# Shaping a nanobody interface against a Colletotrichum ABM domain protein

The target was an ABM domain-containing protein from Colletotrichum, or possibly one domain of it: MATVFQVTVHVHPRDVSRFLEASEPTIEKMKRESELMYFEMYQMHDSPGTIIWIEKWSEPVDWILKHQMTKDYYNDYFDATEPFYIKPRELKILSPLGPRYAYQKS

The starting binder was a nanobody (VHH) of 122 residues: QVQLQESGGGLVQPGGSLRLSCSASGSNMSGYDRGWYRQALGKQRELVANITARGKAKYIDSVKGRFTISRDNAKNMVYLQMNSLKPEDTAVYFCNARLRFFSSSDDGYAYWGQGTQVTVSS

Folding the sequences together gives this model.
């Protein structure tokens, strides 16, 4: 039922701080959505301009397509962040494999 | 059920003009990015023009200055004005609709029309 998105963006290393600042308004709006279960952003260790994040949503992809990803604030995100991209954004759609293959220390 | 339908194709002489239209039914497409693609005989389908939900247009180099994509959200329509047509523009033209979030994912998250034939010859 839950859906996970893995997103990778590529920016020049000198632009990482500006990219993150441009992302913040959308991240704050996403954090207020009751269906968002987990969100974390990472910087690739040996490629500082490569930023990867995980979004976990409590709903199936069909619901997300219809109700979440139609929200206009995603256009604000893309308008603000796309000028920094040096390579195309990458999106992978994943399914959780269940509790046997998950752990989070509380 | 969302359905896209192209119209306005036909036979035209080199240097001529055509305007393609794409109607949408079954859902409001104002929040979607819209595009025109073309497929020439024996070739893969290729992007021609895209217009974002907020109206920003992009074109492939071979059509810049000749083709104009536009949209009318109130009528749920997208258009491709094609001027200065050349024989190499001959193809079946398809419109699509895709949410910007899914632009780098599987084409299974896009809606496609059936296509309209454009033929440019003397």

Residues are numbered sequentially along each chain, not by an antibody numbering scheme. The site on the target had a largely hydrophobic patch, where helical L65 and M69 joined strand residues F5, L91 and I93, with loop residues T70 and R89 nearby. Beside it ran an acidic helical stretch carrying D72, N75, D76, F78, D79 and E82. The binder's CDR3 reached both regions, while its CDR2 met the acidic one.

All structures and effects described here were computed, by comparing predicted interfaces, and none was measured. Each mutant was built on the best design so far, called the running best, and judged against it.

## The acidic helix and the hydrophobic patch

The first mutation was R100->Y in CDR3. The binder's R100 lay against the target's F78 and formed salt bridges with its D79 and E82. Relative to the running best, predicted binding deteriorated sharply. The tyrosine mutant could not be placed on the target with confidence, so its contacts were unknown. Losing a positive charge beside acidic side chains was a likely cause, and the starting design remained the running best.

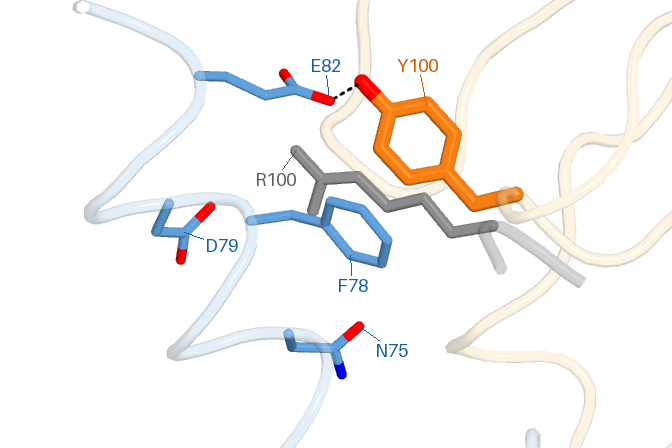
R100->Y is shown near N75, F78, D79 and E82, with the old side chain in gray, the new one in orange and the target's residues in blue. Throughout, dashed lines are the polar contacts of just the one model drawn; the text follows the consensus of the predictions, so the two can differ.

The next mutant combined R54->F in CDR2 with F102->M in CDR3. R54 formed salt bridges with the target's D72, D76 and D79 and rested against N75 and D76, while F102 touched the target's F5, L65, M69, L91 and I93. The pair yielded a binder predicted to grip the target less firmly. F54 touched N75 and D79 but could not pair with their neighborhood's negative charges, and M102 reached only L65 and L91. Either the lost charge or the reduced hydrophobic coverage could have been responsible, and neither mutation was kept.

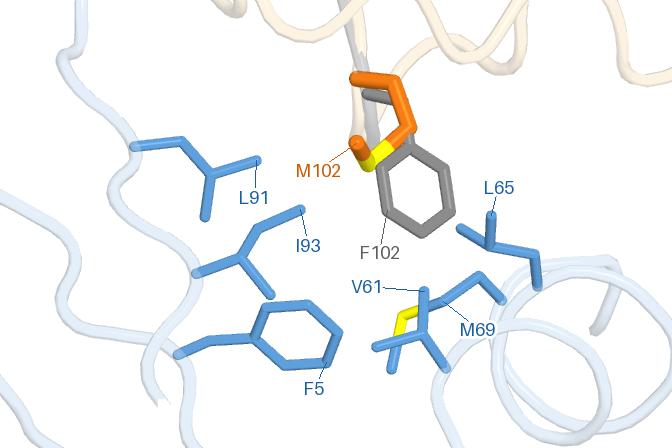
F102->M is shown with the target's F5, V61, L65, M69, L91 and I93.

F101->I replaced a CDR3 ring that contacted the target's F5, M69, Y74 and L91, at a position whose backbone hydrogen-bonded to the target's R89. Predicted affinity improved over the running best. I101 kept M69, L91 and the backbone bond, and exchanged F5 and Y74 for F78.

Its neighbors adjusted too. The binder's Y32 met the target's T70, and R100 gained a hydrogen bond to N75, while F102 lost F5 and M69, and R54 stopped resting against D76 but kept that salt bridge. The smaller, branched side chain may have let the loop settle more comfortably. This mutant became the running best.

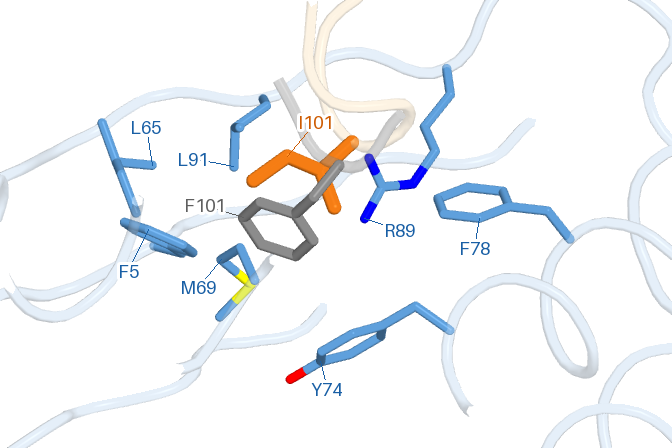
F101->I is shown with the target's F5, L65, M69, Y74, F78, R89 and L91.

A53->L enlarged a CDR2 residue that only grazed the target's N75. Modelled binding weakened relative to the running best. L53 made fuller contact with N75, but the binder's R54 lost its salt bridge to D72 and R100 lost its hydrogen bond to N75. The bulky leucine seemed to gain its contact at the expense of the polar interactions around it, so alanine stayed.

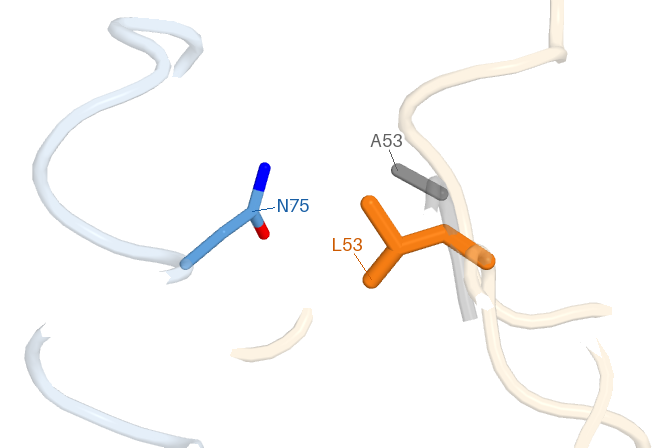
A53->L is shown beside the target's N75.

## Along CDR3

R100->A shortened the arginine that now hydrogen-bonded to the target's N75 as well as touching F78 and pairing with D79 and E82. The resulting binder was expected to hold the target far less firmly. A100 retained only the F78 contact. Because alanine adds no bulk, the result suggested that the arginine's own interactions mattered, and that crowding alone was unlikely to explain the tyrosine mutant. The mutation was discarded.

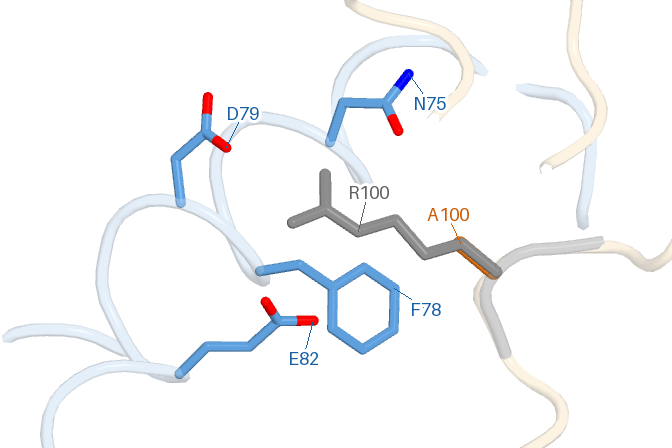
R100->A is shown with the target's N75, F78, D79 and E82.

D106->P altered a CDR3 residue that had no consistent contact with the target. Computed affinity showed no real departure from the running best. P106 also stayed clear of the target, and the binder's Y32 lost its contact with T70 at no evident cost. This part of the loop apparently tolerated both the loss of a charge and a stiffer backbone, but the running best was unchanged.

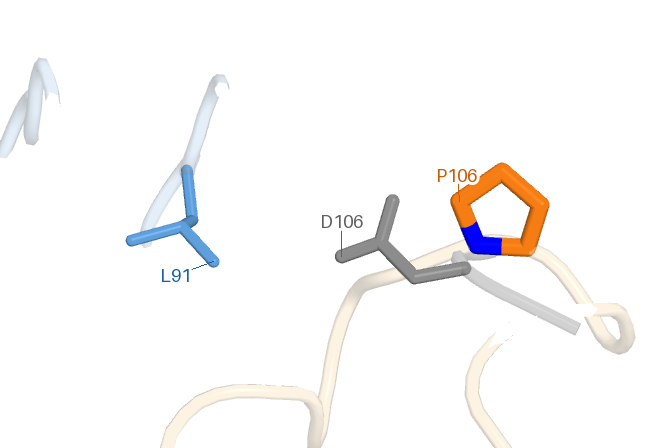
D106->P is shown with the target's L91.

L99->A and F102->L were then made together. L99 lay against the target's L65, M69 and T70, and F102 against its L65, L91 and I93. Predicted binding fell steeply. A99 touched only M69 and L102 only L65. The binder's I101 traded the target's L91 for Y74, and its Y109 picked up V61. Shrinking both side chains probably left the hydrophobic patch poorly covered, although the cost could not be divided between them. Both were left behind.

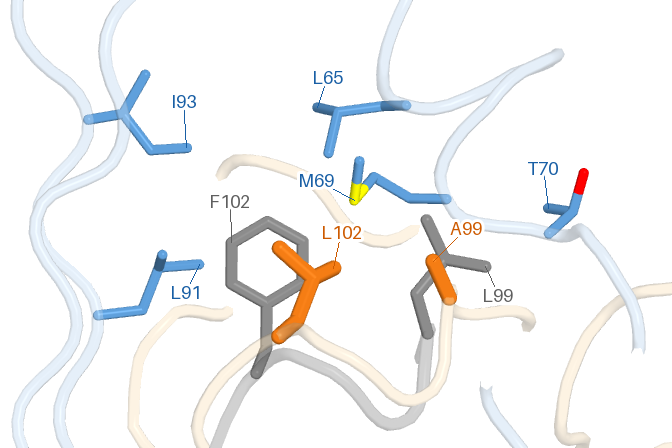
F102->L and L99->A are shown with the target's L65, M69, T70, L91 and I93.

R100->H put a polar ring in place of the arginine that engaged the target's N75, F78, D79 and E82. This gave a binder with a weaker predicted grip than the running best. H100 kept the F78 contact and hydrogen-bonded to E82, but the salt bridges and the bond to N75 were gone. Histidine is shorter than arginine and mostly uncharged at neutral pH. Its remaining polar link may explain why the decline was milder than with alanine or tyrosine, but arginine was retained.

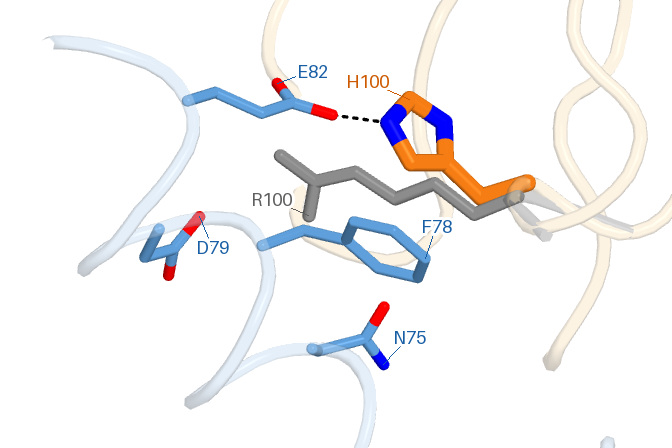
R100->H is shown with the target's N75, F78, D79 and E82.

## Around T70 and N75

G31->A in CDR1 was paired with A110->G in CDR3. Neither original residue had a lasting contact with the target. Computed affinity rose above that of the running best. A31 now sat against the target's T70, which the binder's Y32 no longer touched, while G110 made no regular contact. The new methyl group may have fitted well at the edge of the site, but a change in CDR3 flexibility from the glycine could also have contributed. Neither mutation was tested alone, and both were carried into the new running best.

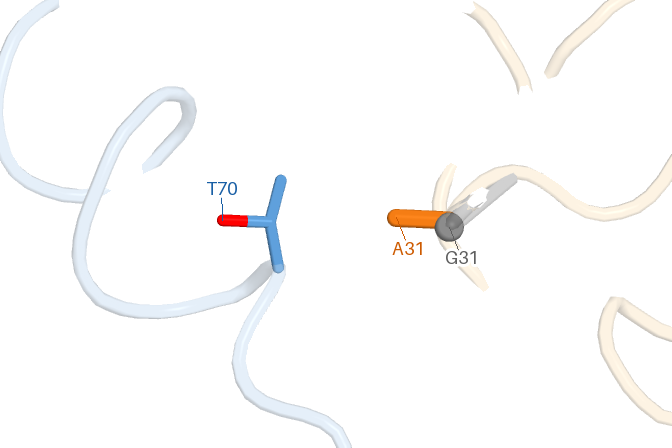
G31->A is shown beside the target's T70.

R100->A was tried again on this background, where the arginine still contacted the target's N75, F78, D79 and E82. Relative to the running best, modelled binding deteriorated severely. Once more, A100 touched only F78. The changes at binder positions 31 and 110 evidently did not compensate for the missing salt bridges and hydrogen bond, and R100 stayed.

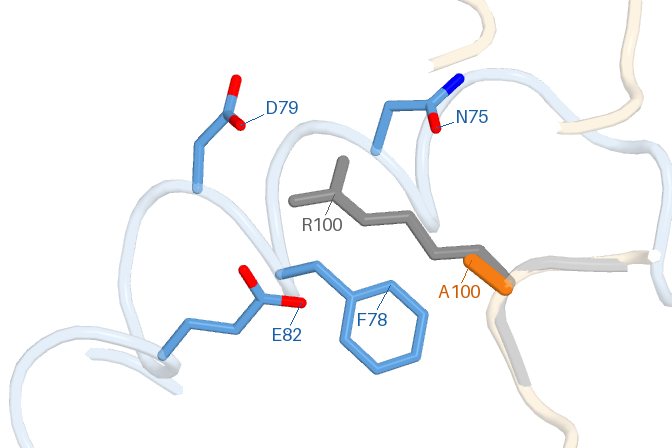
R100->A is shown with N75, F78, D79 and E82 of the target.

L99->Q introduced an amide where leucine had nestled against the target's L65, M69 and T70. The mutant was predicted to grip the target much less firmly. Q99 hydrogen-bonded to the backbone of L65 but gave up the leucine's packing. The binder's A31 also lost T70, and its Y109 lost L65. A hydrogen bond appeared to be a poor exchange for a nonpolar fit on this surface, and the mutation was dropped.

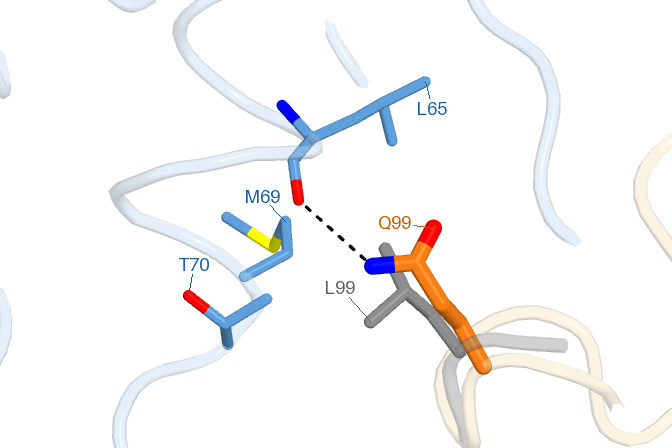
L99->Q is shown with the target's L65, M69 and T70.

A53->P returned to the CDR2 alanine that lightly brushed the target's N75. Expected affinity improved over the running best. P53 rested against N75, as leucine had, but this time no neighboring interaction was lost. The compact ring probably filled the space without displacing the arginines, and it may also have steadied the loop by restricting the backbone. This mutant became the running best.

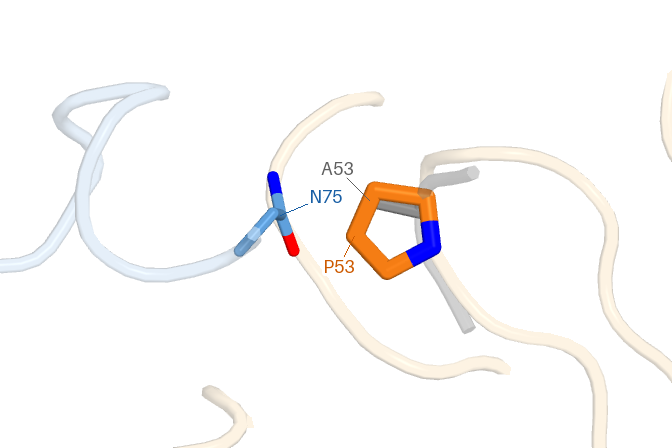
A53->P is shown beside the target's N75.

## Across the CDR2 and CDR3 face

R100->L substituted a purely hydrophobic side chain for the arginine that touched the target's F78, hydrogen-bonded to N75 and paired with D79 and E82. Predicted binding dropped far below that of the running best. L100 lay against the target's Y74, N75 and F78, yet offered nothing to the acidic residues. Together with the other substitutions here, this suggested that packing could not replace a long, positively charged side chain. Leucine was not adopted.

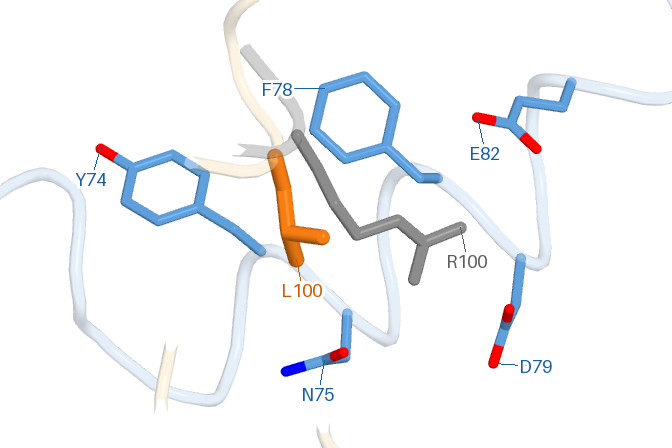
R100->L is shown with the target's Y74, N75, F78, D79 and E82.

R54->S was combined with L99->M. R54 had paired with the target's D72, D76 and D79 and leaned on N75, while L99 had covered L65, M69 and T70. Together they yielded a binder with a far weaker modelled hold on the target. S54 only skimmed D79, and M99 kept L65 and M69 but missed T70. The vanished salt bridges were a plausible cause, although the flexible methionine may also have fitted less well than leucine. The pairing left their shares unresolved, and neither was kept.

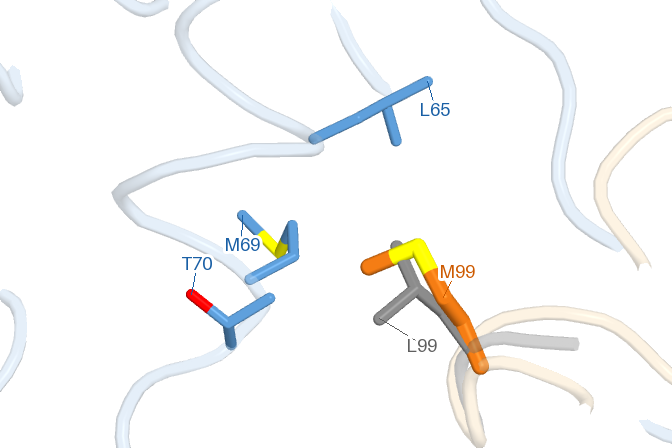
L99->M is shown with the target's L65, M69 and T70.

S103->T added a methyl group to a CDR3 residue in marginal contact with the target's R89. Predicted affinity stayed about level with the running best. T103 made the same glancing contact, so the extra carbon seemed to find little to engage. Serine was retained.

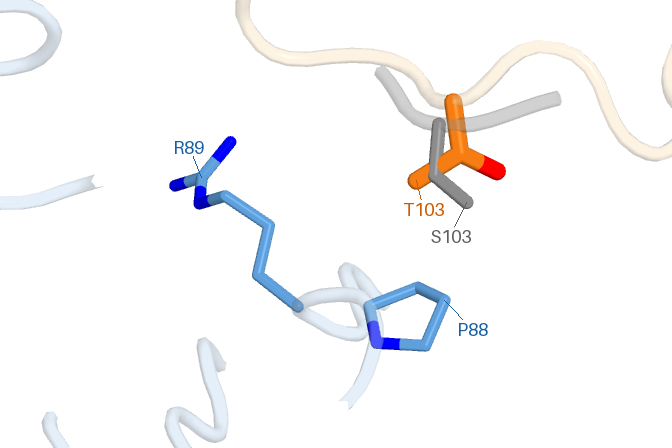
S103->T is shown with the target's P88 and R89.

S105->K placed a positive charge at a CDR3 position with no persistent target contact. Computed binding remained essentially unchanged. K105 also failed to engage the target, which suggested that a positive charge was of little use without an acidic partner within reach. The running best stood.

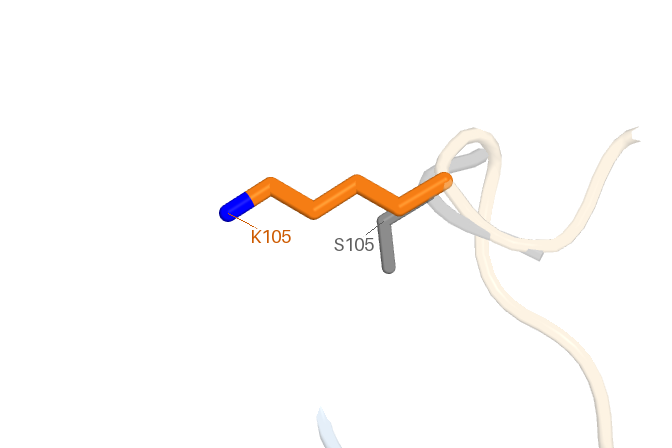
S105->K is shown alone, with no target residue close enough to be drawn.

## The resulting interface

The best design overall carried G31->A, A53->P, F101->I and A110->G. It was predicted to bind far better than the starting nanobody, and its interface was modelled with confidence.

Its sequence was: QVQLQESGGGLVQPGGSLRLSCSASGSNMSAYDRGWYRQALGKQRELVANITPRGKAKYIDSVKGRFTISRDNAKNMVYLQMNSLKPEDTAVYFCNARLRIFSSSDDGYGYWGQGTQVTVSS

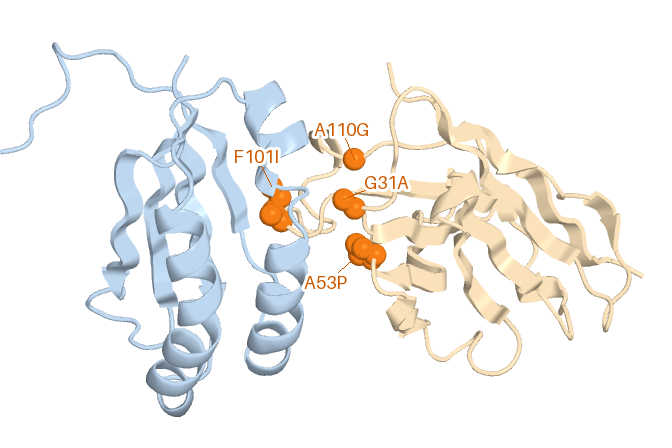
The whole final complex is shown with the target in pale blue, the binder in pale orange and the side chains that differ from the start as orange spheres.

On the acidic helix, the predictions favored long, positively charged side chains. The clearest case was the binder's R100, which reached the target's N75, F78, D79 and E82, and for which tyrosine, alanine, histidine and leucine were all poorer substitutes. The binder's R54, facing D72, D76 and D79, appeared to play a similar part, though it was only replaced alongside other mutations. Next to it, position 53 favored a compact proline against the target's N75, whereas leucine disturbed the nearby polar contacts.

On the hydrophobic patch, the predictions favored well-fitted nonpolar side chains. These were the binder's L99 against the target's L65, M69 and T70, I101 in preference to phenylalanine against M69, F78 and L91, and F102 against L65, L91 and I93, with Y109 alongside. The evidence for F102 came only from paired mutations, as did that for A31 and G110. The substitutions tried at binder positions 103, 105 and 106 made little difference. What the predictions warned against was removing charge opposite the acidic helix, adding bulk at position 53, putting a polar amide at position 99, and shrinking positions 99 and 102 together.